A nanobody against a clostridial HicA toxin

Our target is a HicA family toxin from a type II toxin-antitoxin system of Clostridia. The site is a set of strands with neighboring loops and one side of a helix, mixing basic and hydrophobic side chains. Our binder is a 126-residue nanobody, numbered sequentially along its chain rather than by an antibody scheme.

Target sequence: MPIRYTQGEIRQLLNKMGFVKARKKGTIYMGIGYDGQKRTVKFDYHKDSDYLKIGTLKQISISLGFISLEEMKKFIDNGYKKRFEN

Starting nanobody: QVQLQESGGGLVQAGGSLRLSCAASGSTFDDAFMGWYRQAPGKEREFVAGILTSGTKIYADSVKGRFTISRDNAKNTVYLQMNSLKPEDTAVYYCAVIDLSAIPDGTVSDDEYAYWGQGTQVTVSS

Modelled complex:
Amino acid sequence: MPIRYTQGEIRQLLNKMGFVKARKKGTIYMGIGYDGQKRTVKFDYHKDSDYLKIGTLKQISISLGFISLEEMKKFIDNGYKKRFEN
Amino acid sequence: QVQLQESGGGLVQAGGSLRLSCAASGSTFDDAFMGWYRQAPGKEREFVAGILTSGTKIYADSVKGRFTISRDNAKNTVYLQMNSLKPEDTAVYYCAVIDLSAIPDGTVSDDEYAYWGQGTQVTVSS
């Protein structure tokens, strides 16, 4: 099954994880990643309905502290809950 | 170019409180992240709390609800109020300032753009 997300879905993911814009201008967000570490992630938001390329999704997943895009998908499907909250 | 002066560390009983201060002098930055990291013996340094120029605060999960970060812009000073302290909070606490305006767009690592204080010891006895 190919994993696909829109920019709107990734924007919601960042918001649910507590990530915020790090600078007035630019594409860098900062927050606490899935691994509990402070993380920065590049997210070049443009339009909610646009799909992200798979390479971009993989980069975002690693930047957010997931081991893989599949782990990020499980987190999203489980309602943005860390595995220790299950 | 930036100098950081930490204060407020010490010895406290479990359940107690301490307030750390970090006064920054020298250069100012349009976009900065100011905050606290800690390092316990035998462990890697970990993030504790920080505040962006916008006023937005970021906390590690282990301290959320117990620690509060704040800033006094007139004094260019950041404070960490540490309540309900536990022995696990024992560490050297380091103030850091990250010049976010210096980070190239698209870079995801910010530690190399950080200025560090010398650290202040916090010891929580049981």

Every structure and every effect on binding here comes from computation, and none is measured. At the outset, the nanobody's CDR1, CDR2 and framework cover the target's V20, A22, M30, I32 and K38, while CDR1 and CDR3 meet its R23. We compare each mutant with the parent sequence, the best design up to that point. Changes always refer to the nanobody.

1. We begin with F33L/I58V. F33, in CDR1, rests on the target's M30 and K38, and I58, in CDR2, on its M30 and I32. Predicted affinity is about the same, so the parent stays. L33 keeps both partners, while V58 loses M30, which the nanobody's L100 now reaches. This patch seems to accept slightly smaller hydrophobic residues.

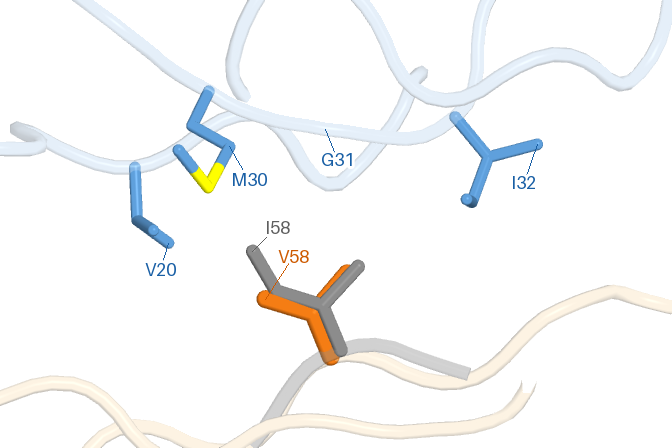
I58V beside the target's V20, M30 and I32, with the old side chain gray, the new one orange and target residues blue. Only one of the repeated predictions is pictured each time, with dashes for its possible hydrogen bonds; the description keeps to bonds found in a majority of the models.

2. F33V/L100W alters F33 again, along with CDR3's L100, which lies against the target's A22 and hydrogen-bonds to R23 through its backbone. Predicted affinity falls sharply, and no reliable pose emerges. Valine may leave a cavity, or tryptophan may crowd its neighbors; we cannot tell which.

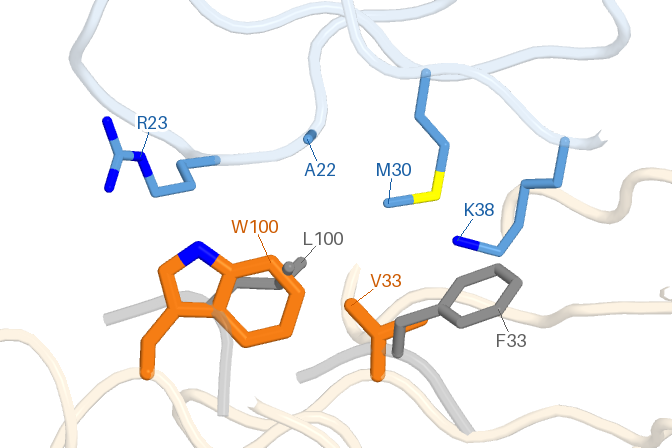
F33V/L100W overlaid on the parent's pose, with the target's A22, R23, M30 and K38.

3. Both changes in S101D/T107L lie in CDR3, where S101 has no consistent partner and T107 grazes the target's I28 and T40. The prediction is essentially level, and we keep the parent. D101 and the nanobody's D31 form salt bridges with the target's R23, while L107 stays peripheral. The loss of three hydrogen bonds to R23 and K38 may cancel the gain.

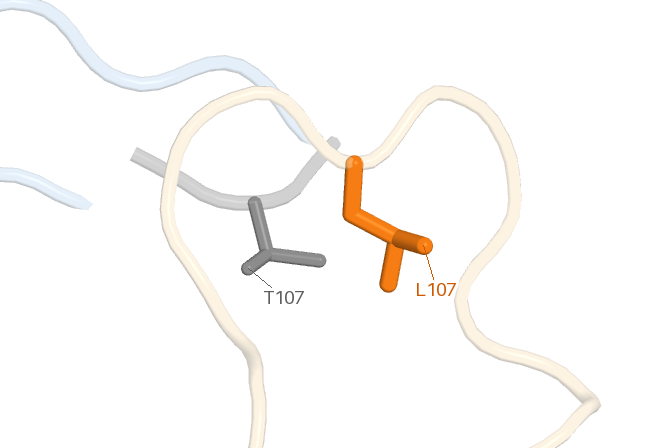
T107L, with the old binder laid onto the new pose and no target residue near enough to draw.

4. Next comes I58Y/V108F. I58 sits on the target's M30 and I32, and V108, in CDR3, brushes its T40, K42 and S63. This mutant comes out behind in the prediction. Y58 hydrogen-bonds to the backbone of the target's M30 and F108 meets T40, but framework Y37 loses its hydrogen bond to K38. The added rings may fit awkwardly despite their new contacts.

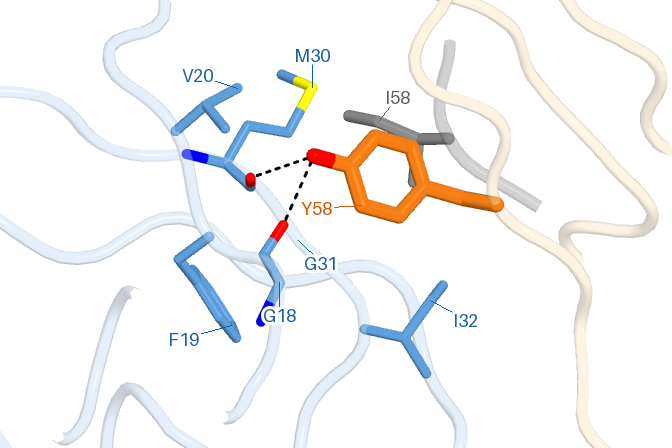
I58Y among the target's V20, M30, G31 and I32.

5. L100F/V108Y puts aromatics where L100 leans on the target's A22 and V108 skims its T40. Predicted affinity hardly moves, and neither change is kept. F100 spreads across the target's A22, R23 and M30, and Y108 lies against T40. There is evidently room for these rings, without a net benefit.

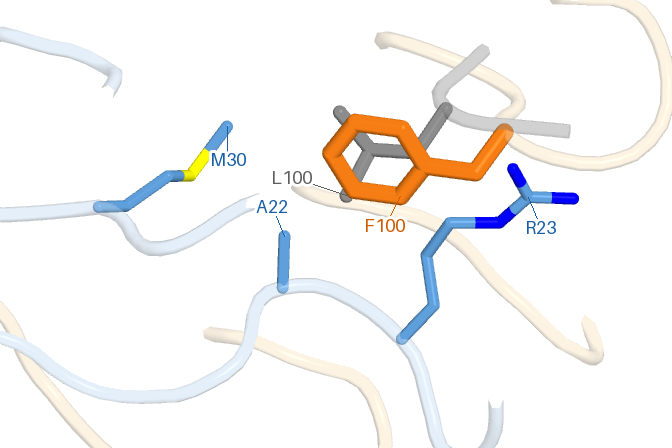
L100F with the target's A22, R23 and M30.

6. In I98L/V108I, CDR3's I98 only grazes the target's K38, and V108 is similarly loose near T40. The mutant ties with the parent in the prediction and is set aside. L98 brushes the target's M30, I108 reaches Q59 on the helix, and the nanobody's G106 gains a backbone hydrogen bond to T27. Y37 loses its bond to K38, perhaps evening things out.

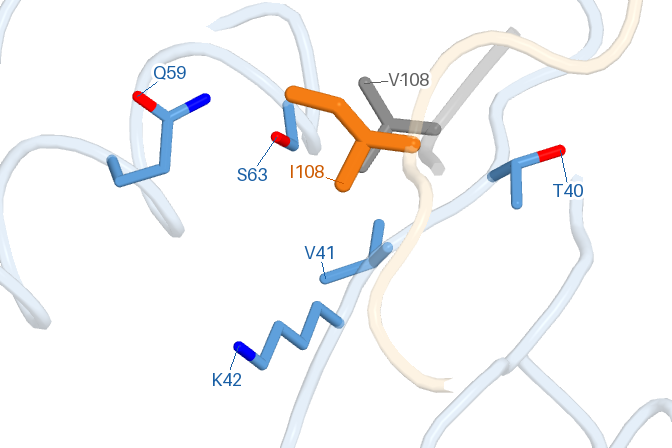
V108I near the target's T40, K42, Q59 and S63.

7. F33A/I58F changes two residues that share the target's M30, with F33 also touching K38 and I58 touching I32. The pair is computed to be strongly unfavorable and gives no trustworthy pose. Alanine probably leaves the methionine poorly covered, although the larger F58 could also be responsible.

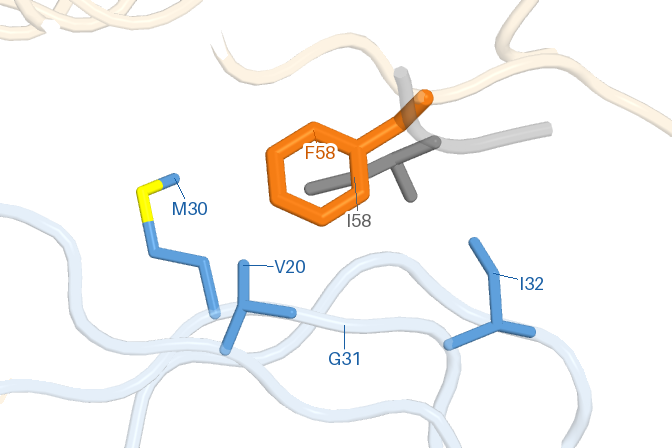
I58F alongside the target's V20, M30 and I32.

8. With D31K/I58V we reverse the charge of CDR1's D31, which lies against the target's R23, and shorten I58 over M30 and I32. Predicted affinity is far lower, with no dependable pose. Since I58V was tolerated in mutant 1, suspicion falls on lysine, which would bring positive charge close to an arginine.

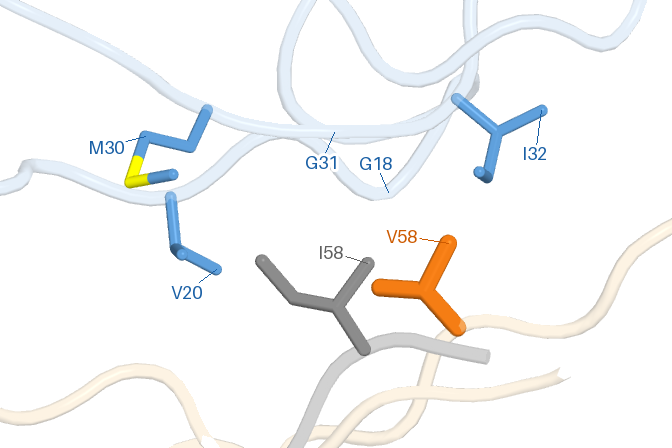
I58V with the target's G18, V20, M30 and I32.

9. D31Q/F33L neutralizes the aspartate beside the target's R23 and replaces the ring over its M30 and K38. Predicted affinity decreases steeply, and the model cannot place the nanobody with confidence. F33L was also tolerated in mutant 1, so D31 is again the likelier cause, though it is never changed alone.

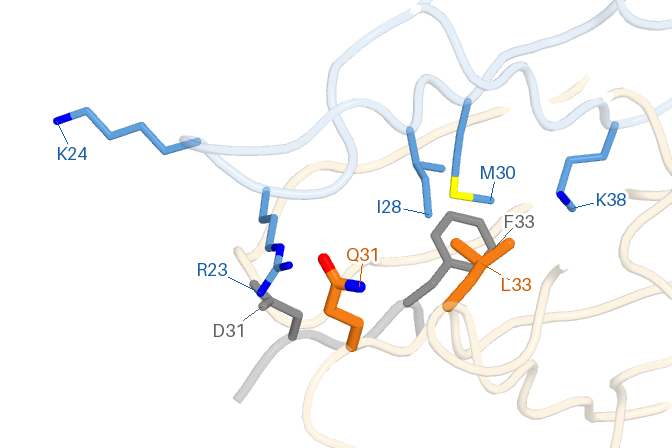
D31Q/F33L with the target's R23, M30 and K38.

10. I58Y/G106F enlarges I58, on the target's M30 and I32, and CDR3's G106, which just reaches K42. The mutant comes out far behind in the prediction. Y58 leaves M30 and hydrogen-bonds to the backbone of the target's G18, while F106 finds no lasting partner. Tyrosine may be too bulky here, and the loop may need glycine's flexibility.

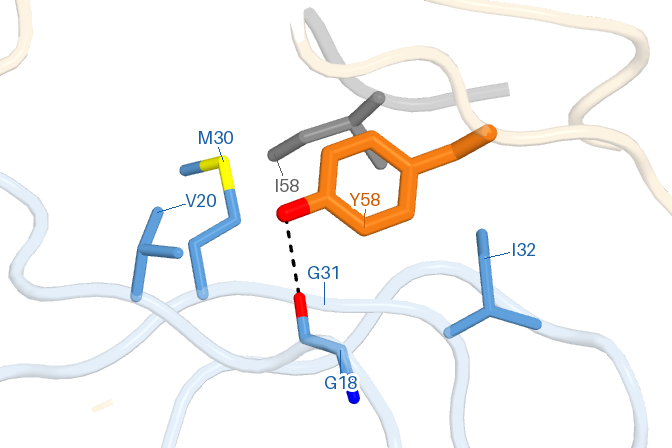
I58Y near the target's G18, V20, G31 and I32.

11. L52P/S109D replaces CDR2's L52, which touches the target's A22, and CDR3's S109, which has no stable contact. Predicted affinity is lower. P52 still meets A22 and D109 remains unpaired, but the pose moves. The nanobody's S54 gains hydrogen bonds to the target's K21 and A22, and D31 a salt bridge to R23, while three hydrogen bonds to R23 and K38 disappear. Proline may reshape CDR2 at the expense of the other contacts.

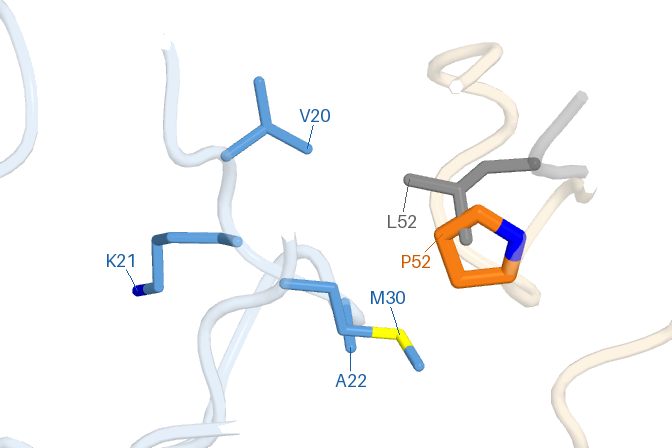
L52P with the target's V20, K21, A22 and M30.

12. S101D/V108I combines changes to the unengaged S101 and to V108, loosely set by the target's T40, K42 and S63. Predicted affinity rises, and this becomes the parent sequence. D101 only grazes the target's R23, but I108 nestles against R39 and S63 and hydrogen-bonds backbone to backbone with T40. The nanobody's T107 also bonds to T40, and L52 reaches M30. CDR3 appears better seated along the strand, yet each change appeared earlier in a neutral pair, so neither earns sole credit.

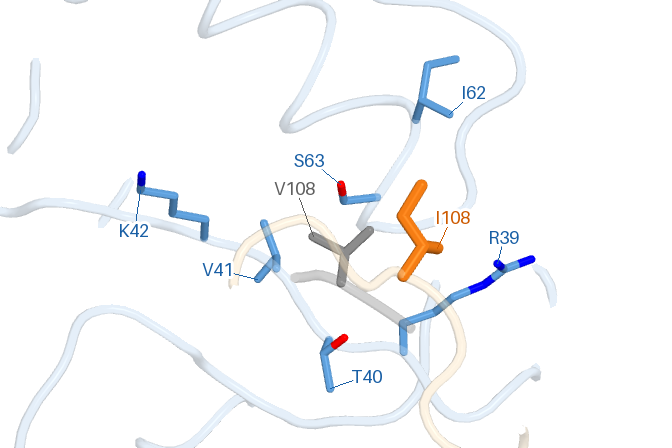
V108I among the target's R39, T40, I62 and S63.

13. I98V/I108L trims I98, at the fringe of the target's K38, and alters the branching of I108, which holds R39, T40 and S63. Predicted affinity decreases, so both isoleucines stay. V98 has no persistent contact, and L108 loses the hydrogen bonds to T40. Isoleucine's branch near the backbone may better support an extended, strand-like shape.

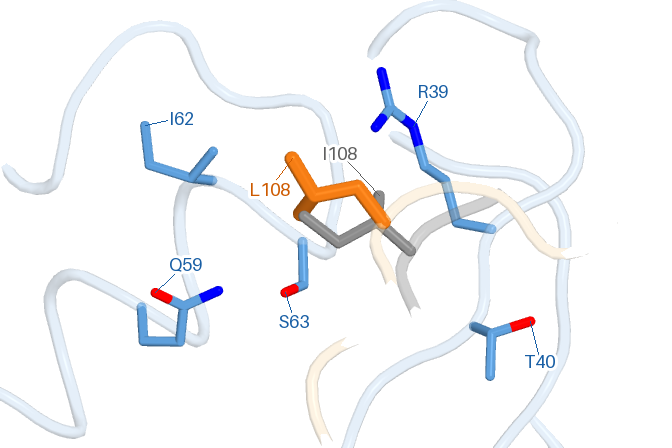
I108L with the target's R39, T40, Q59 and S63.

14. A32N/S109N introduces two amides. A32, in CDR1, has no regular partner, and S109 now brushes the target's K38 and T40. Predicted affinity is higher, and we carry both changes forward. Neither asparagine makes a firm contact. Elsewhere, the nanobody's D101 takes over the salt bridge to the target's R23 from D105, and L100 replaces L52 on M30 while losing its hydrogen bond to R23. The benefit may be indirect; the contacts do not clearly explain it.

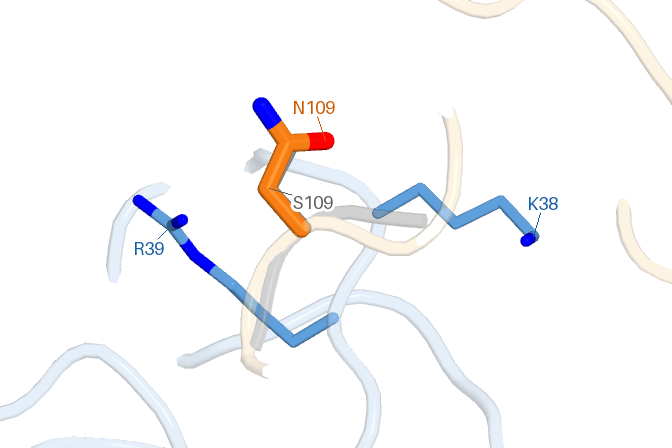
S109N beside the target's K38 and R39.

15. F33V/D110Y changes two partners of the target's K38. F33 lies against it and M30, while CDR3's D110 forms a salt bridge with it and touches T40. Predicted affinity falls a long way, and no credible pose remains. Removing a counter-charge while shrinking the hydrophobic cover plausibly leaves this lysine poorly accommodated, though either change could suffice.

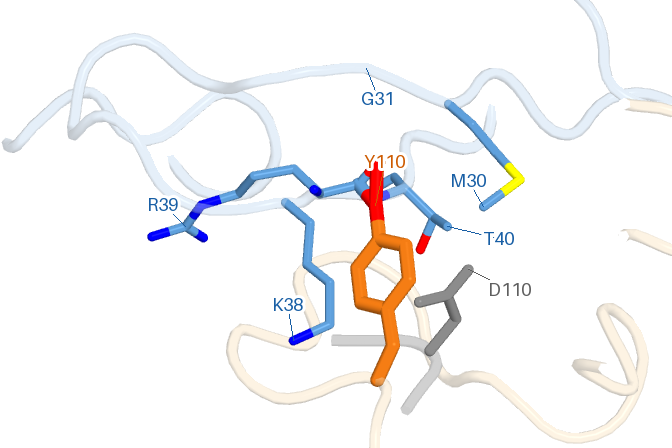
D110Y near the target's M30, K38, R39 and T40.

16. In I98L/D105I, I98 skims the target's K38, and CDR3's D105 now forms a salt bridge with K42. The pair is computed to be unfavorable. L98 stays marginal, and I105 touches K42 without balancing its charge. The nanobody's T107 and I108 give up backbone hydrogen bonds to the target's T40 as others form nearby. Losing the salt bridge may unsettle this stretch of CDR3.

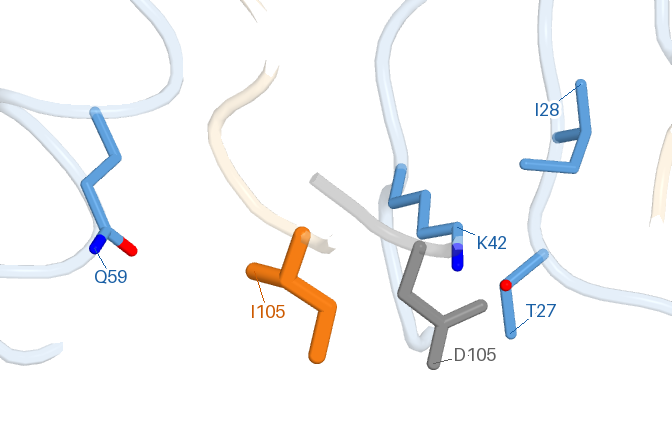
D105I with the target's T27, I28, K42 and Q59.

The best design is mutant 14, carrying A32N/S101D/V108I/S109N. Its predicted affinity is far higher than that of the starting nanobody, and its interface is modelled with confidence.

Final nanobody: QVQLQESGGGLVQAGGSLRLSCAASGSTFDDNFMGWYRQAPGKEREFVAGILTSGTKIYADSVKGRFTISRDNAKNTVYLQMNSLKPEDTAVYYCAVIDLDAIPDGTINDDEYAYWGQGTQVTVSS

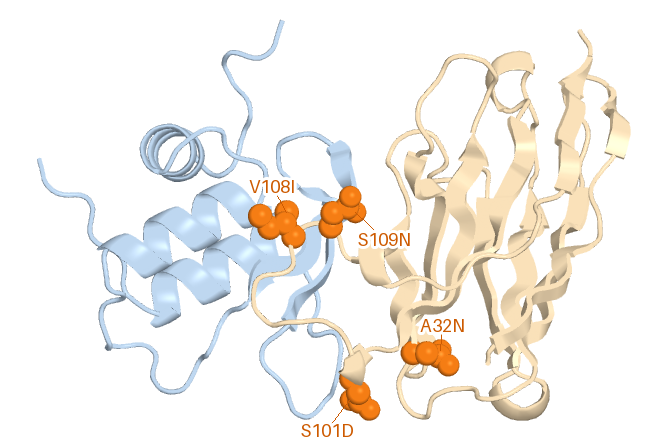
The final complex, with the target pale blue, the nanobody pale orange and side chains that differ from the start as orange spheres.

So what does this target want, bearing in mind that every change came paired? The predictions favor acidic residues facing its basic ones: the nanobody's D31 and D101 at the target's R23, D110 at K38, and D105 at K42. They favor hydrophobic cover over the target's V20, A22, M30 and I32, supplied mainly by the nanobody's F33, F47, L52, I58 and L100. Leucine at 33, valine at 58 and phenylalanine at 100 appear acceptable. In CDR3, they favor I108 with its backbone paired to the target's T40, in a design that also has asparagines at 32 and 109.

The predictions argue against removing those aspartates, shrinking position 33 to valine or alanine, or putting an aromatic at 58. Proline at 52, tryptophan at 100, phenylalanine at 106 and leucine at 108 also warrant caution, since each appears only in a mutant with lower predicted affinity.